Researcher: The target is a DUF192 domain-containing protein from Comamonadaceae: MNLPRLILTLAESRIEALVARSEEDREQGLMECRSLGPDEGMLFVQDEAKEACFWMKDTPLDLSVAFIDEQGRILNVEDMEADSLESKCAAGPARYVLEMRLGWFGEHGIRAGDTIEGLPPLEGVTPPASPAAAA

The starting design is an 84-residue minibinder: SMDELKLEFLHFLGGRILSPKKFAKKFDALFKELKESDDVDEKEEIFEEILDLVKEHVKEKVSEEEFDEFEEEARELFYEILAQ

This is the structural model for those sequences.
């Protein structure tokens, strides 16, 4: 998989995430992946914030999934076992979805309401200028 | 098994993301009903509901010809499962 990688910061924890932005990359995700490093994950960047559901298509890993709004706030975290065909859904409009190995968020004390830093810019949206720099 | 059929639909739907949430919840509920039913006529009715739901969901993204090809494959698998 030749996806771009980003470093994300969640509270005091750092991870390296593959970034799936295109529809094709999001469709593939971690399919057929048999392992992740302890602090590796995948970040899905949605085309718009929406209440979407996520399922384990051909993914032989047990994962935990965080649904994240446009401001980088975690809406909810769900556990998804490799043998489950039941989808898990965002608690509100999510713009990003972050997959980590099962239990990663709990082990690092990360829960709904926490903020993620390092998220890529939204497609077609320029980040606002810093008010401190220019006014 | 009906899990096999659900996987075939999920492959057709693409990706690992089902949206909107209302579609995803109804899709999962119908497959739950399909698995729990003990009556072949009832299973056929539920399967047709699943086909109708998915067809409406993909109509703006998938051509009628592409859906018809999928439908044929899905029906073959459905009846193969029923024959087991």
């Amino acid at each position: 998989m030749n996806l771009p990688r980003l470093i994300l910061t969640l509270a005091e924890s750092r991870i390296e995430a593959l970034v799936a932005r295109s529809e094709e990359d999001r469709e593939q995700g971690l399919m057929e992946c048999r392992s992740l490093g302890p602090d590796e994950g995948m970040l899905f960047v949605q085309d718009e914030a929406k209440e979407a559901c996520f399922w384990m298509k051909d993914t032989p890993l047990d994962l935990s999934v965080a649904f994240i709004d446009e401001q980088g706030r975690i809406l909810n975290v769900e556990d998804m076992e490799a043998d489950s065909l039941e989808s898990k859904c965002a608690a509100g409009p999510a713009r990003y979805v972050l997959e980590m190995r099962l239990g990663w968020f709990g082990e690092h004390g990360i829960r709904a309401g926490d903020t993620i830093e390092g998220l890529p810019p939204l497609e077609g949206v320029t980040p606002p200028a810093s008010p401190a720099a220019a006014a | 098994s009906m899990d096999e059929l659900k996987l075939e639909f999920l492959h057709f739907l693409g990706g690992r993301i089902l949206s909107p949430k209302k579609f995803a919840k109804k899709f999962d509920a119908l497959f739950k009903e399909l698995k729990e039913s003990d009556d072949v006529d009832e299973k056929e009715e539920i399967f047709e509901e699943i086909l109708d739901l998915v067809k409406e969901h993909v109509k703006e993204k998938v051509s009628e010809e592409e859906f018809d090809e999928f439908e044929e494959e899905a029906r073959e698998l459905f009846y193969e499962i029923l024959a087991q």

Where do they meet?

Modeller: A binder loop runs along the target's Cys53 to Trp55, pairing backbone to backbone. The binder's first helix lies against target Leu85, Trp55 and Lys57, and its second reaches target Glu51, Cys53, Ser87 and Cys89. All structures and outcomes here are computed, not measured.

Researcher: What does Leu10→Thr/Arg16→Thr do to the binder?

Modeller: It is predicted to be deleterious, and no reliable complex emerges. Leu10 originally rests on target Trp55, while Arg16 hydrogen-bonds to that residue's backbone and forms a salt bridge with target Glu99. Threonine is short and uncharged, so it probably fills neither role, though either mutation could be responsible.

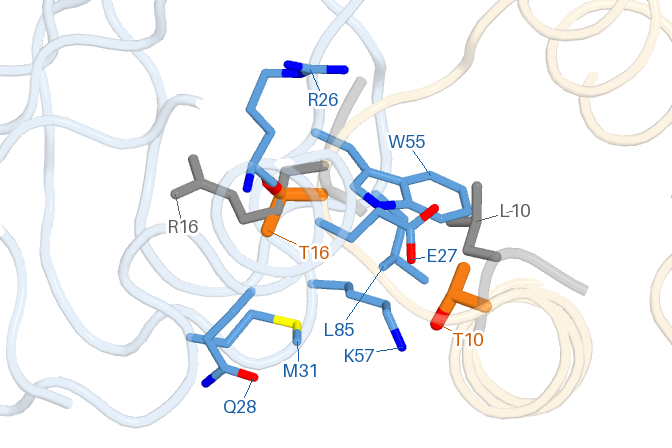
Leu10→Thr/Arg16→Thr near target Trp55 and Lys57, with old side chains gray, new ones orange and target residues blue. Here and below, any dashes link polar atoms that lie close in one sampled model; some don't hold up in repeat predictions, and the text doesn't count them.

Researcher: And Leu10→Phe/Pro20→Gln?

Modeller: This candidate is predicted to bind worse, with its placement uncertain. Phenylalanine keeps position 10 hydrophobic, but its ring may fit poorly against target Trp55. Pro20 only grazes target Glu51, yet replacing it could loosen the loop. The starting design remains the running best.

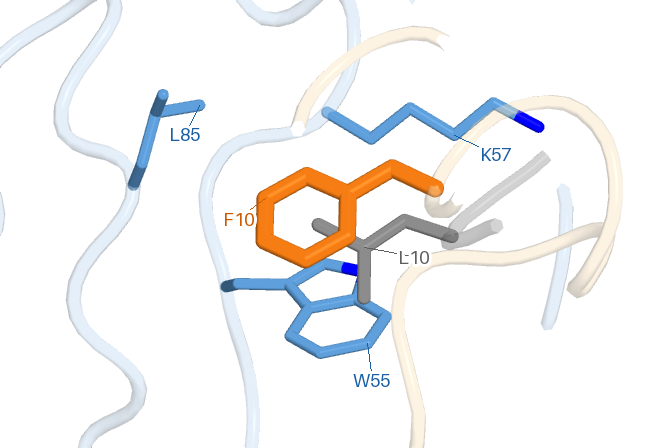
Leu10→Phe beside target Trp55, Lys57 and Leu85.

Researcher: What about Ile17→Gln/Ser19→Asn?

Modeller: That is a predicted gain and becomes the running best. Gln17 keeps isoleucine's contact with target Phe54 and adds a hydrogen bond to target Gln46. Where Ser19 only skims the surface, Asn19 bonds to the backbone of target Cys53. Both amides find polar partners, which may outweigh the loss of binder Lys21's backbone bond to target Glu51.

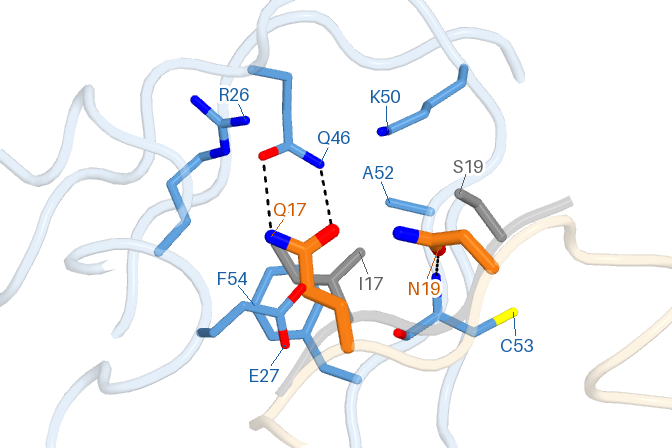
Ile17→Gln/Ser19→Asn with target Gln46, Cys53 and Phe54.

Researcher: How does Asn19→Trp/Lys21→Val compare with that?

Modeller: It is a predicted loss. Trp19 leans on target Lys50 but gives up the hydrogen bond to Cys53. Val21 pairs with the backbone of target Glu51, yet lacks lysine's salt bridge to it and its contacts with target Cys89 and Ala90. Hydrophobic side chains seem a poor exchange for those polar links.

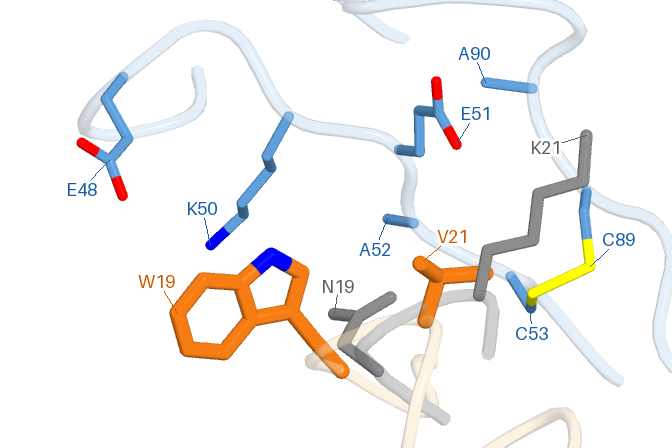
Asn19→Trp/Lys21→Val among target Lys50, Glu51, Cys53 and Cys89.

Researcher: What happens with Lys21→Ser/Ala24→Glu?

Modeller: A large predicted loss, with no dependable binding arrangement. Serine is too short to span target Glu51, Cys53 and Cys89 as lysine does. Ala24 sits against target Cys53, where glutamate would bring bulk and charge into a close contact. Either could disturb the second helix's seating.

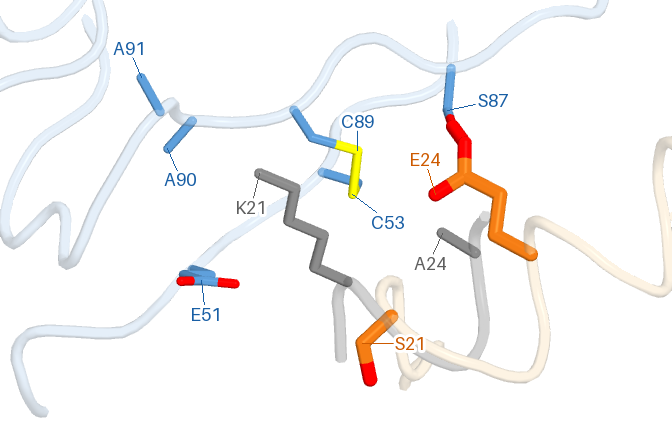
Lys21→Ser/Ala24→Glu near target Glu51, Cys53 and Cys89.

Researcher: And Leu10→Ala/Gly14→Trp?

Modeller: The pair is predicted to be strongly deleterious, and the binder's position is unresolved. Alanine removes most of the side chain touching target Trp55 and Leu85. Gly14 makes a backbone hydrogen bond to target Lys57, and tryptophan might crowd that approach or restrict the loop's shape.

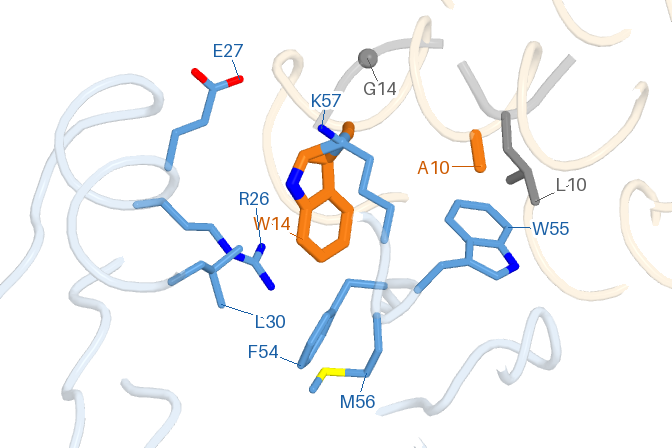
Leu10→Ala/Gly14→Trp near target Glu27, Trp55 and Lys57.

Researcher: What does Leu18→Val/Pro20→Asp give?

Modeller: It is predicted to bind better, so both mutations are carried forward. Val18 keeps the backbone pairing with target Cys53 and touches target Trp55, which Leu18 does not in the preceding running best. Valine's branching favors an extended backbone, which may suit this pairing. Asp20 only brushes target Glu51, but neighboring binder Lys21 regains its backbone bond to that residue. The binder's Gly14 and Gly15 lose their hydrogen bonds to the target.

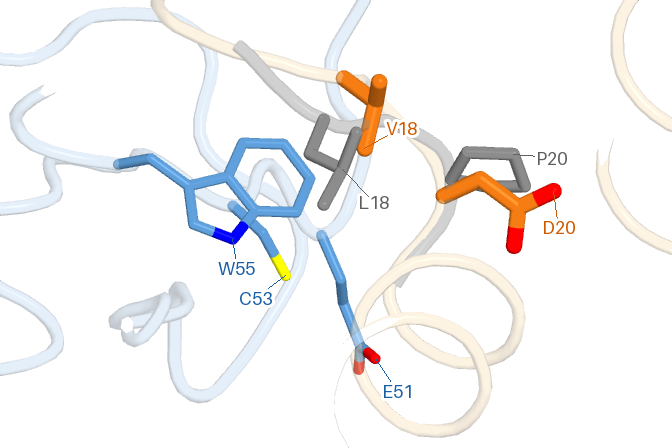
Leu18→Val/Pro20→Asp with target Glu51, Cys53 and Trp55.

Researcher: How does Arg16→Glu/Ala24→Ser fare?

Modeller: It is predicted to bind far worse. Arg16 touches target Met31 and Phe54, hydrogen-bonds to Trp55 and Thr59, and pairs its charge with Glu99. Glu16 loses all of this and lands near the target's likewise negative Glu23. Ser24 keeps alanine's contacts with target Cys53 and Trp55, so the charge reversal is the likelier cause.

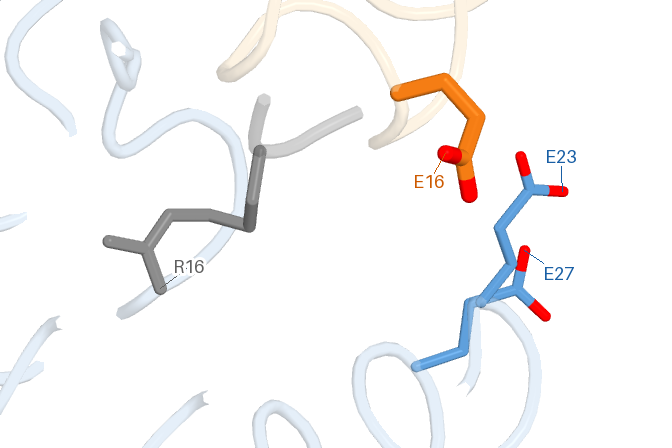
Arg16→Glu near target Glu23 and Glu27, with the old binder laid onto the new pose.

Researcher: What about Lys21→Leu/Asp28→Asn?

Modeller: Another large predicted loss, without a trustworthy complex. Leucine lacks the reach and charge of Lys21, which lies along target Glu51, Cys53 and Cys89. Asp28 hydrogen-bonds to target Trp55 and Ser87. Asparagine should ease repulsion from nearby target Glu86, but may accept those bonds less well. The two effects cannot be separated.

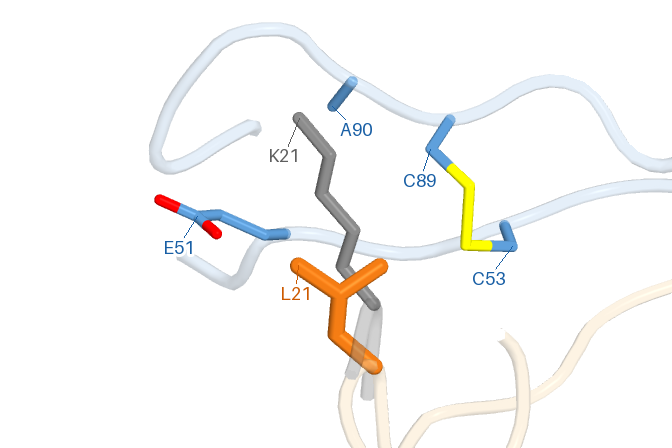
Lys21→Leu beside target Glu51, Cys53, Cys89 and Ala90.

Researcher: And Asp3→Glu alone?

Modeller: It is predicted to be deleterious. Both side chains are acidic and both touch target Leu85. Farther away, binder Lys21 trades its backbone bond with target Glu51 for a hydrogen bond to target Ala90. The longer side chain may shift the binder, but the local contacts offer no clear explanation.

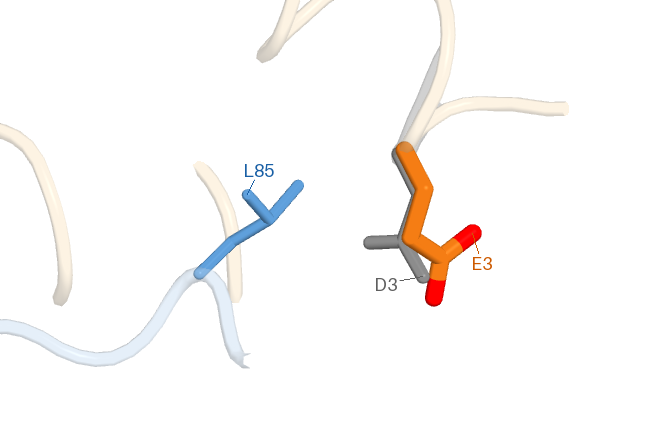
Asp3→Glu next to target Leu85.

Researcher: What comes of Val18→Leu/Asn19→Ser?

Modeller: This return to the starting residues is predicted to bind much worse. Leu18 retains the contacts with target Cys53 and Trp55, but binder Phe27 loses touch with that tryptophan. In the running best, Asn19 bonds to target Gln46 and rests against Lys50 and Ala52, whereas serine hardly reaches the surface. Both changes plausibly loosen the fit.

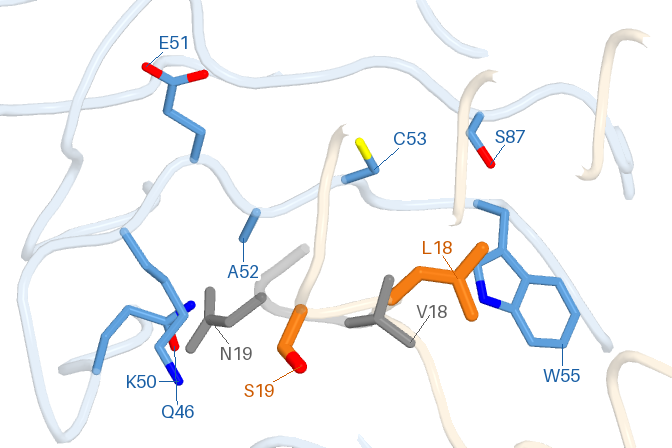
Val18→Leu/Asn19→Ser with target Gln46, Lys50, Cys53 and Trp55.

Researcher: And Asp3→Phe/Gly15→Asp?

Modeller: The predicted loss is large. Phe3 keeps target Leu85 and adds contact with target Asp83. Gly15 lies just beside target Glu27, so aspartate there brings negative charges together. Binder Arg16 also loses contact with target Met31 and Thr59, suggesting that repulsion displaces the loop, although Phe3 may contribute.

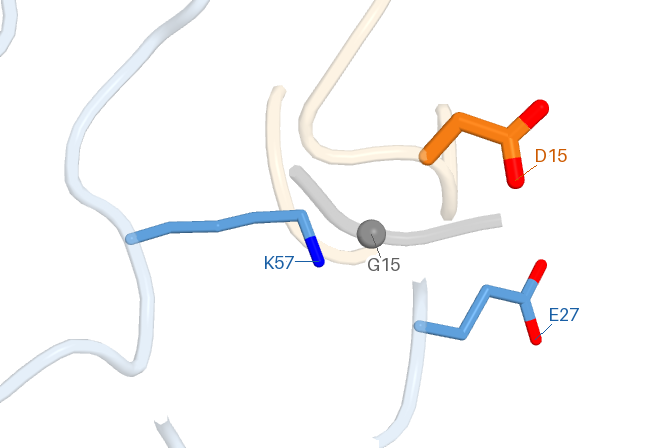
Gly15→Asp near target Glu27 and Lys57.

Researcher: What does Phe12→Ile do?

Modeller: It is predicted to be beneficial and joins the running best. Neither side chain makes lasting contact with the target. Binder Asp28 settles against target Trp55, while binder His11 and Arg16 lose contact with target Lys57 and Phe54, respectively. The effect is presumably indirect, and these contacts do not explain it.

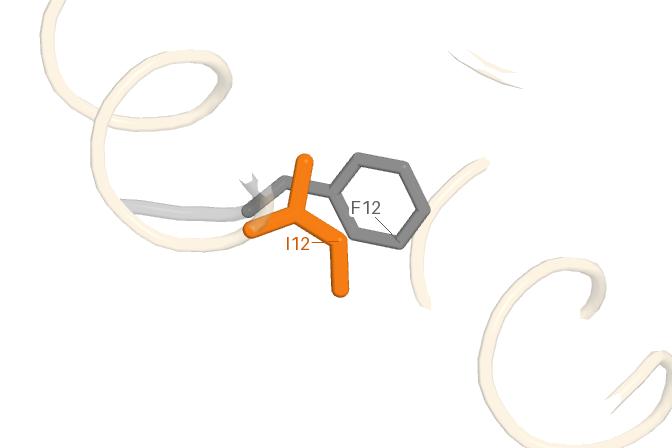
Phe12→Ile, with no target residue close enough to be drawn.

Researcher: How about His57→Phe/Glu60→Asp in the binder?

Modeller: That is predicted to be neutral, so the running best stands. These positions, in the third helix and the loop after it, have no steady partner on the target before or after. Binder Asn19 picks up contact with target Ala52, to little apparent effect.

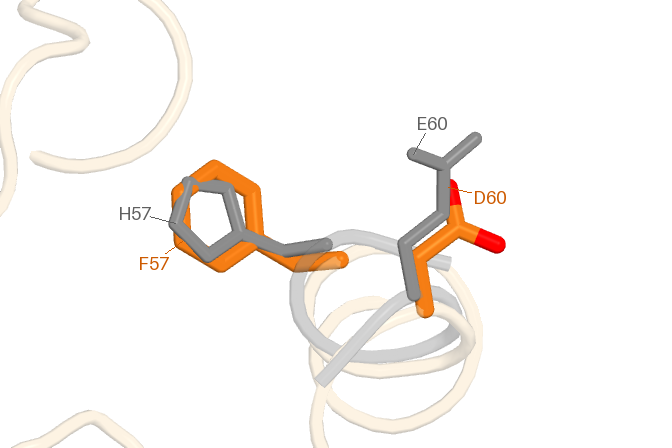
His57→Phe/Glu60→Asp, with no target residue close enough to be drawn.

Researcher: And Ala24→Ile?

Modeller: It is predicted to be strongly deleterious. Isoleucine touches target Cys53 and Trp55, just as alanine does. However, binder Lys21 loses its backbone bond to target Glu51, Asp3 leaves target Leu85, and Lys6 loses its hydrogen bond to that leucine. The larger side chain probably acts as a wedge, shifting both helices on the target.

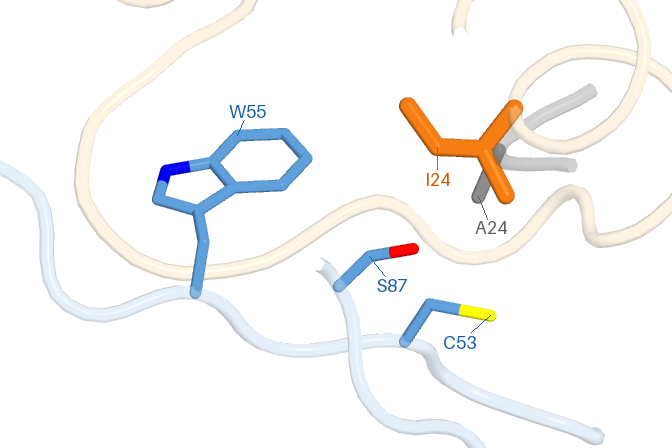
Ala24→Ile against target Cys53 and Trp55, near Ser87.

Researcher: What is the result of Gly14→Ala/Val18→Leu?

Modeller: This candidate is predicted to bind far worse. Ala14 only skims target Glu27 and Lys57. Leu18 keeps the backbone pairing with target Cys53 but loses contact with Trp55, as does binder Phe27, and binder Asp28 no longer hydrogen-bonds to it. Both returns to leucine cost the Phe27 contact, hinting that valine fits this cluster better, though neither isolates the mutation.

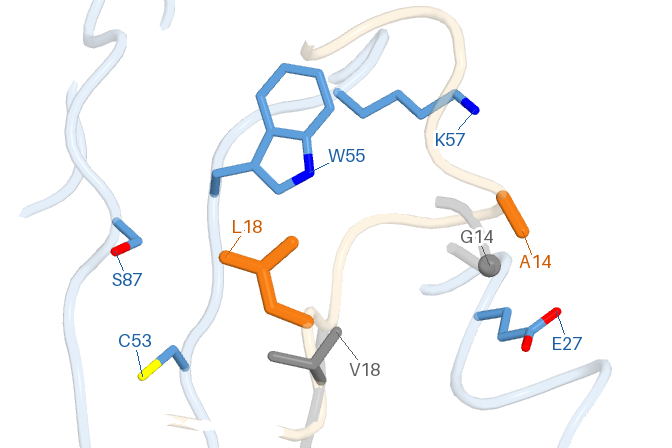
Gly14→Ala/Val18→Leu with target Glu27, Cys53, Trp55 and Lys57.

Researcher: And Asn19→Ile/Phe27→Leu?

Modeller: A large predicted loss. Ile19 still lies against target Lys50, though it has no amide to offer nearby polar groups. Leu27 fails to reach target Trp55 as phenylalanine does, and binder Asp28 stops resting against that ring too. Reduced cover of the tryptophan is a plausible cause, but position 19 may share responsibility.

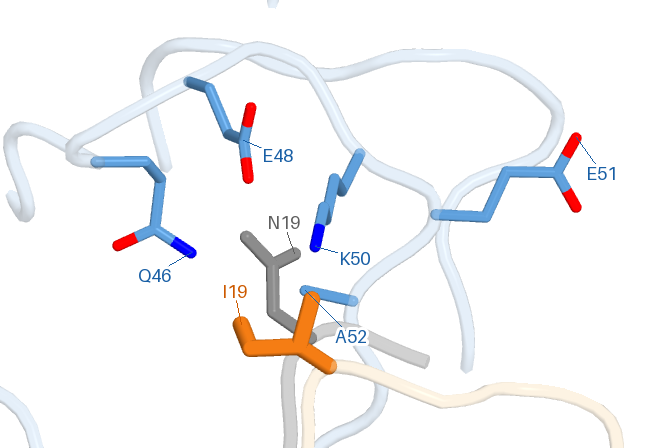
Asn19→Ile near target Gln46, Lys50 and Ala52.

Researcher: Which design is best overall?

Modeller: The one carrying Phe12→Ile/Ile17→Gln/Leu18→Val/Ser19→Asn/Pro20→Asp. It is predicted to bind far better than the start, with a confidently modelled interface.

Its sequence is: SMDELKLEFLHILGGRQVNDKKFAKKFDALFKELKESDDVDEKEEIFEEILDLVKEHVKEKVSEEEFDEFEEEARELFYEILAQ

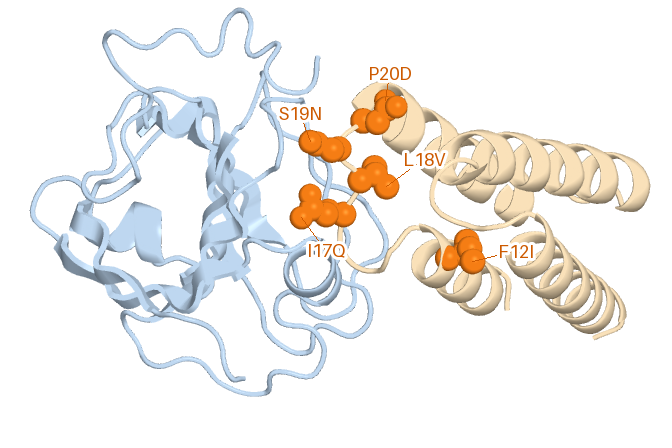
The whole final complex, with the target pale blue, the binder pale orange and side chains that differ from the start as orange spheres.

Researcher: So what does this target want from a binder?

Modeller: The predictions favor a loop that pairs with the backbone of target Cys53 and Trp55, with the tryptophan's ring surrounded by binder Leu10, Val18, Ala24, Phe27 and Asp28. That means moderate hydrophobic side chains at 10 and 18, a very small one at 24, an aromatic at 27, and a hydrogen-bond acceptor at 28 for target Trp55 and Ser87.

Around this core, they favor arginine at 16 for target Glu99 and Thr59, amides at 17 and 19 near target Gln46 and Lys50, and a long lysine at 21 along target Glu51 and Cys89. Binder Asp3, Lys6 and Leu7 cover target Leu85, while binder Lys61 forms salt bridges with target Glu23 and Glu27. Isoleucine at 12 is favored for unclear reasons.

The predictions argue against negative charge at 15 or 16, near those same target glutamates, against replacing Gly14, and against bulk at 24 or a longer acid at 3. Most of these preferences rest on paired mutations, so only those at 3, 12 and 24 are supported by a single change.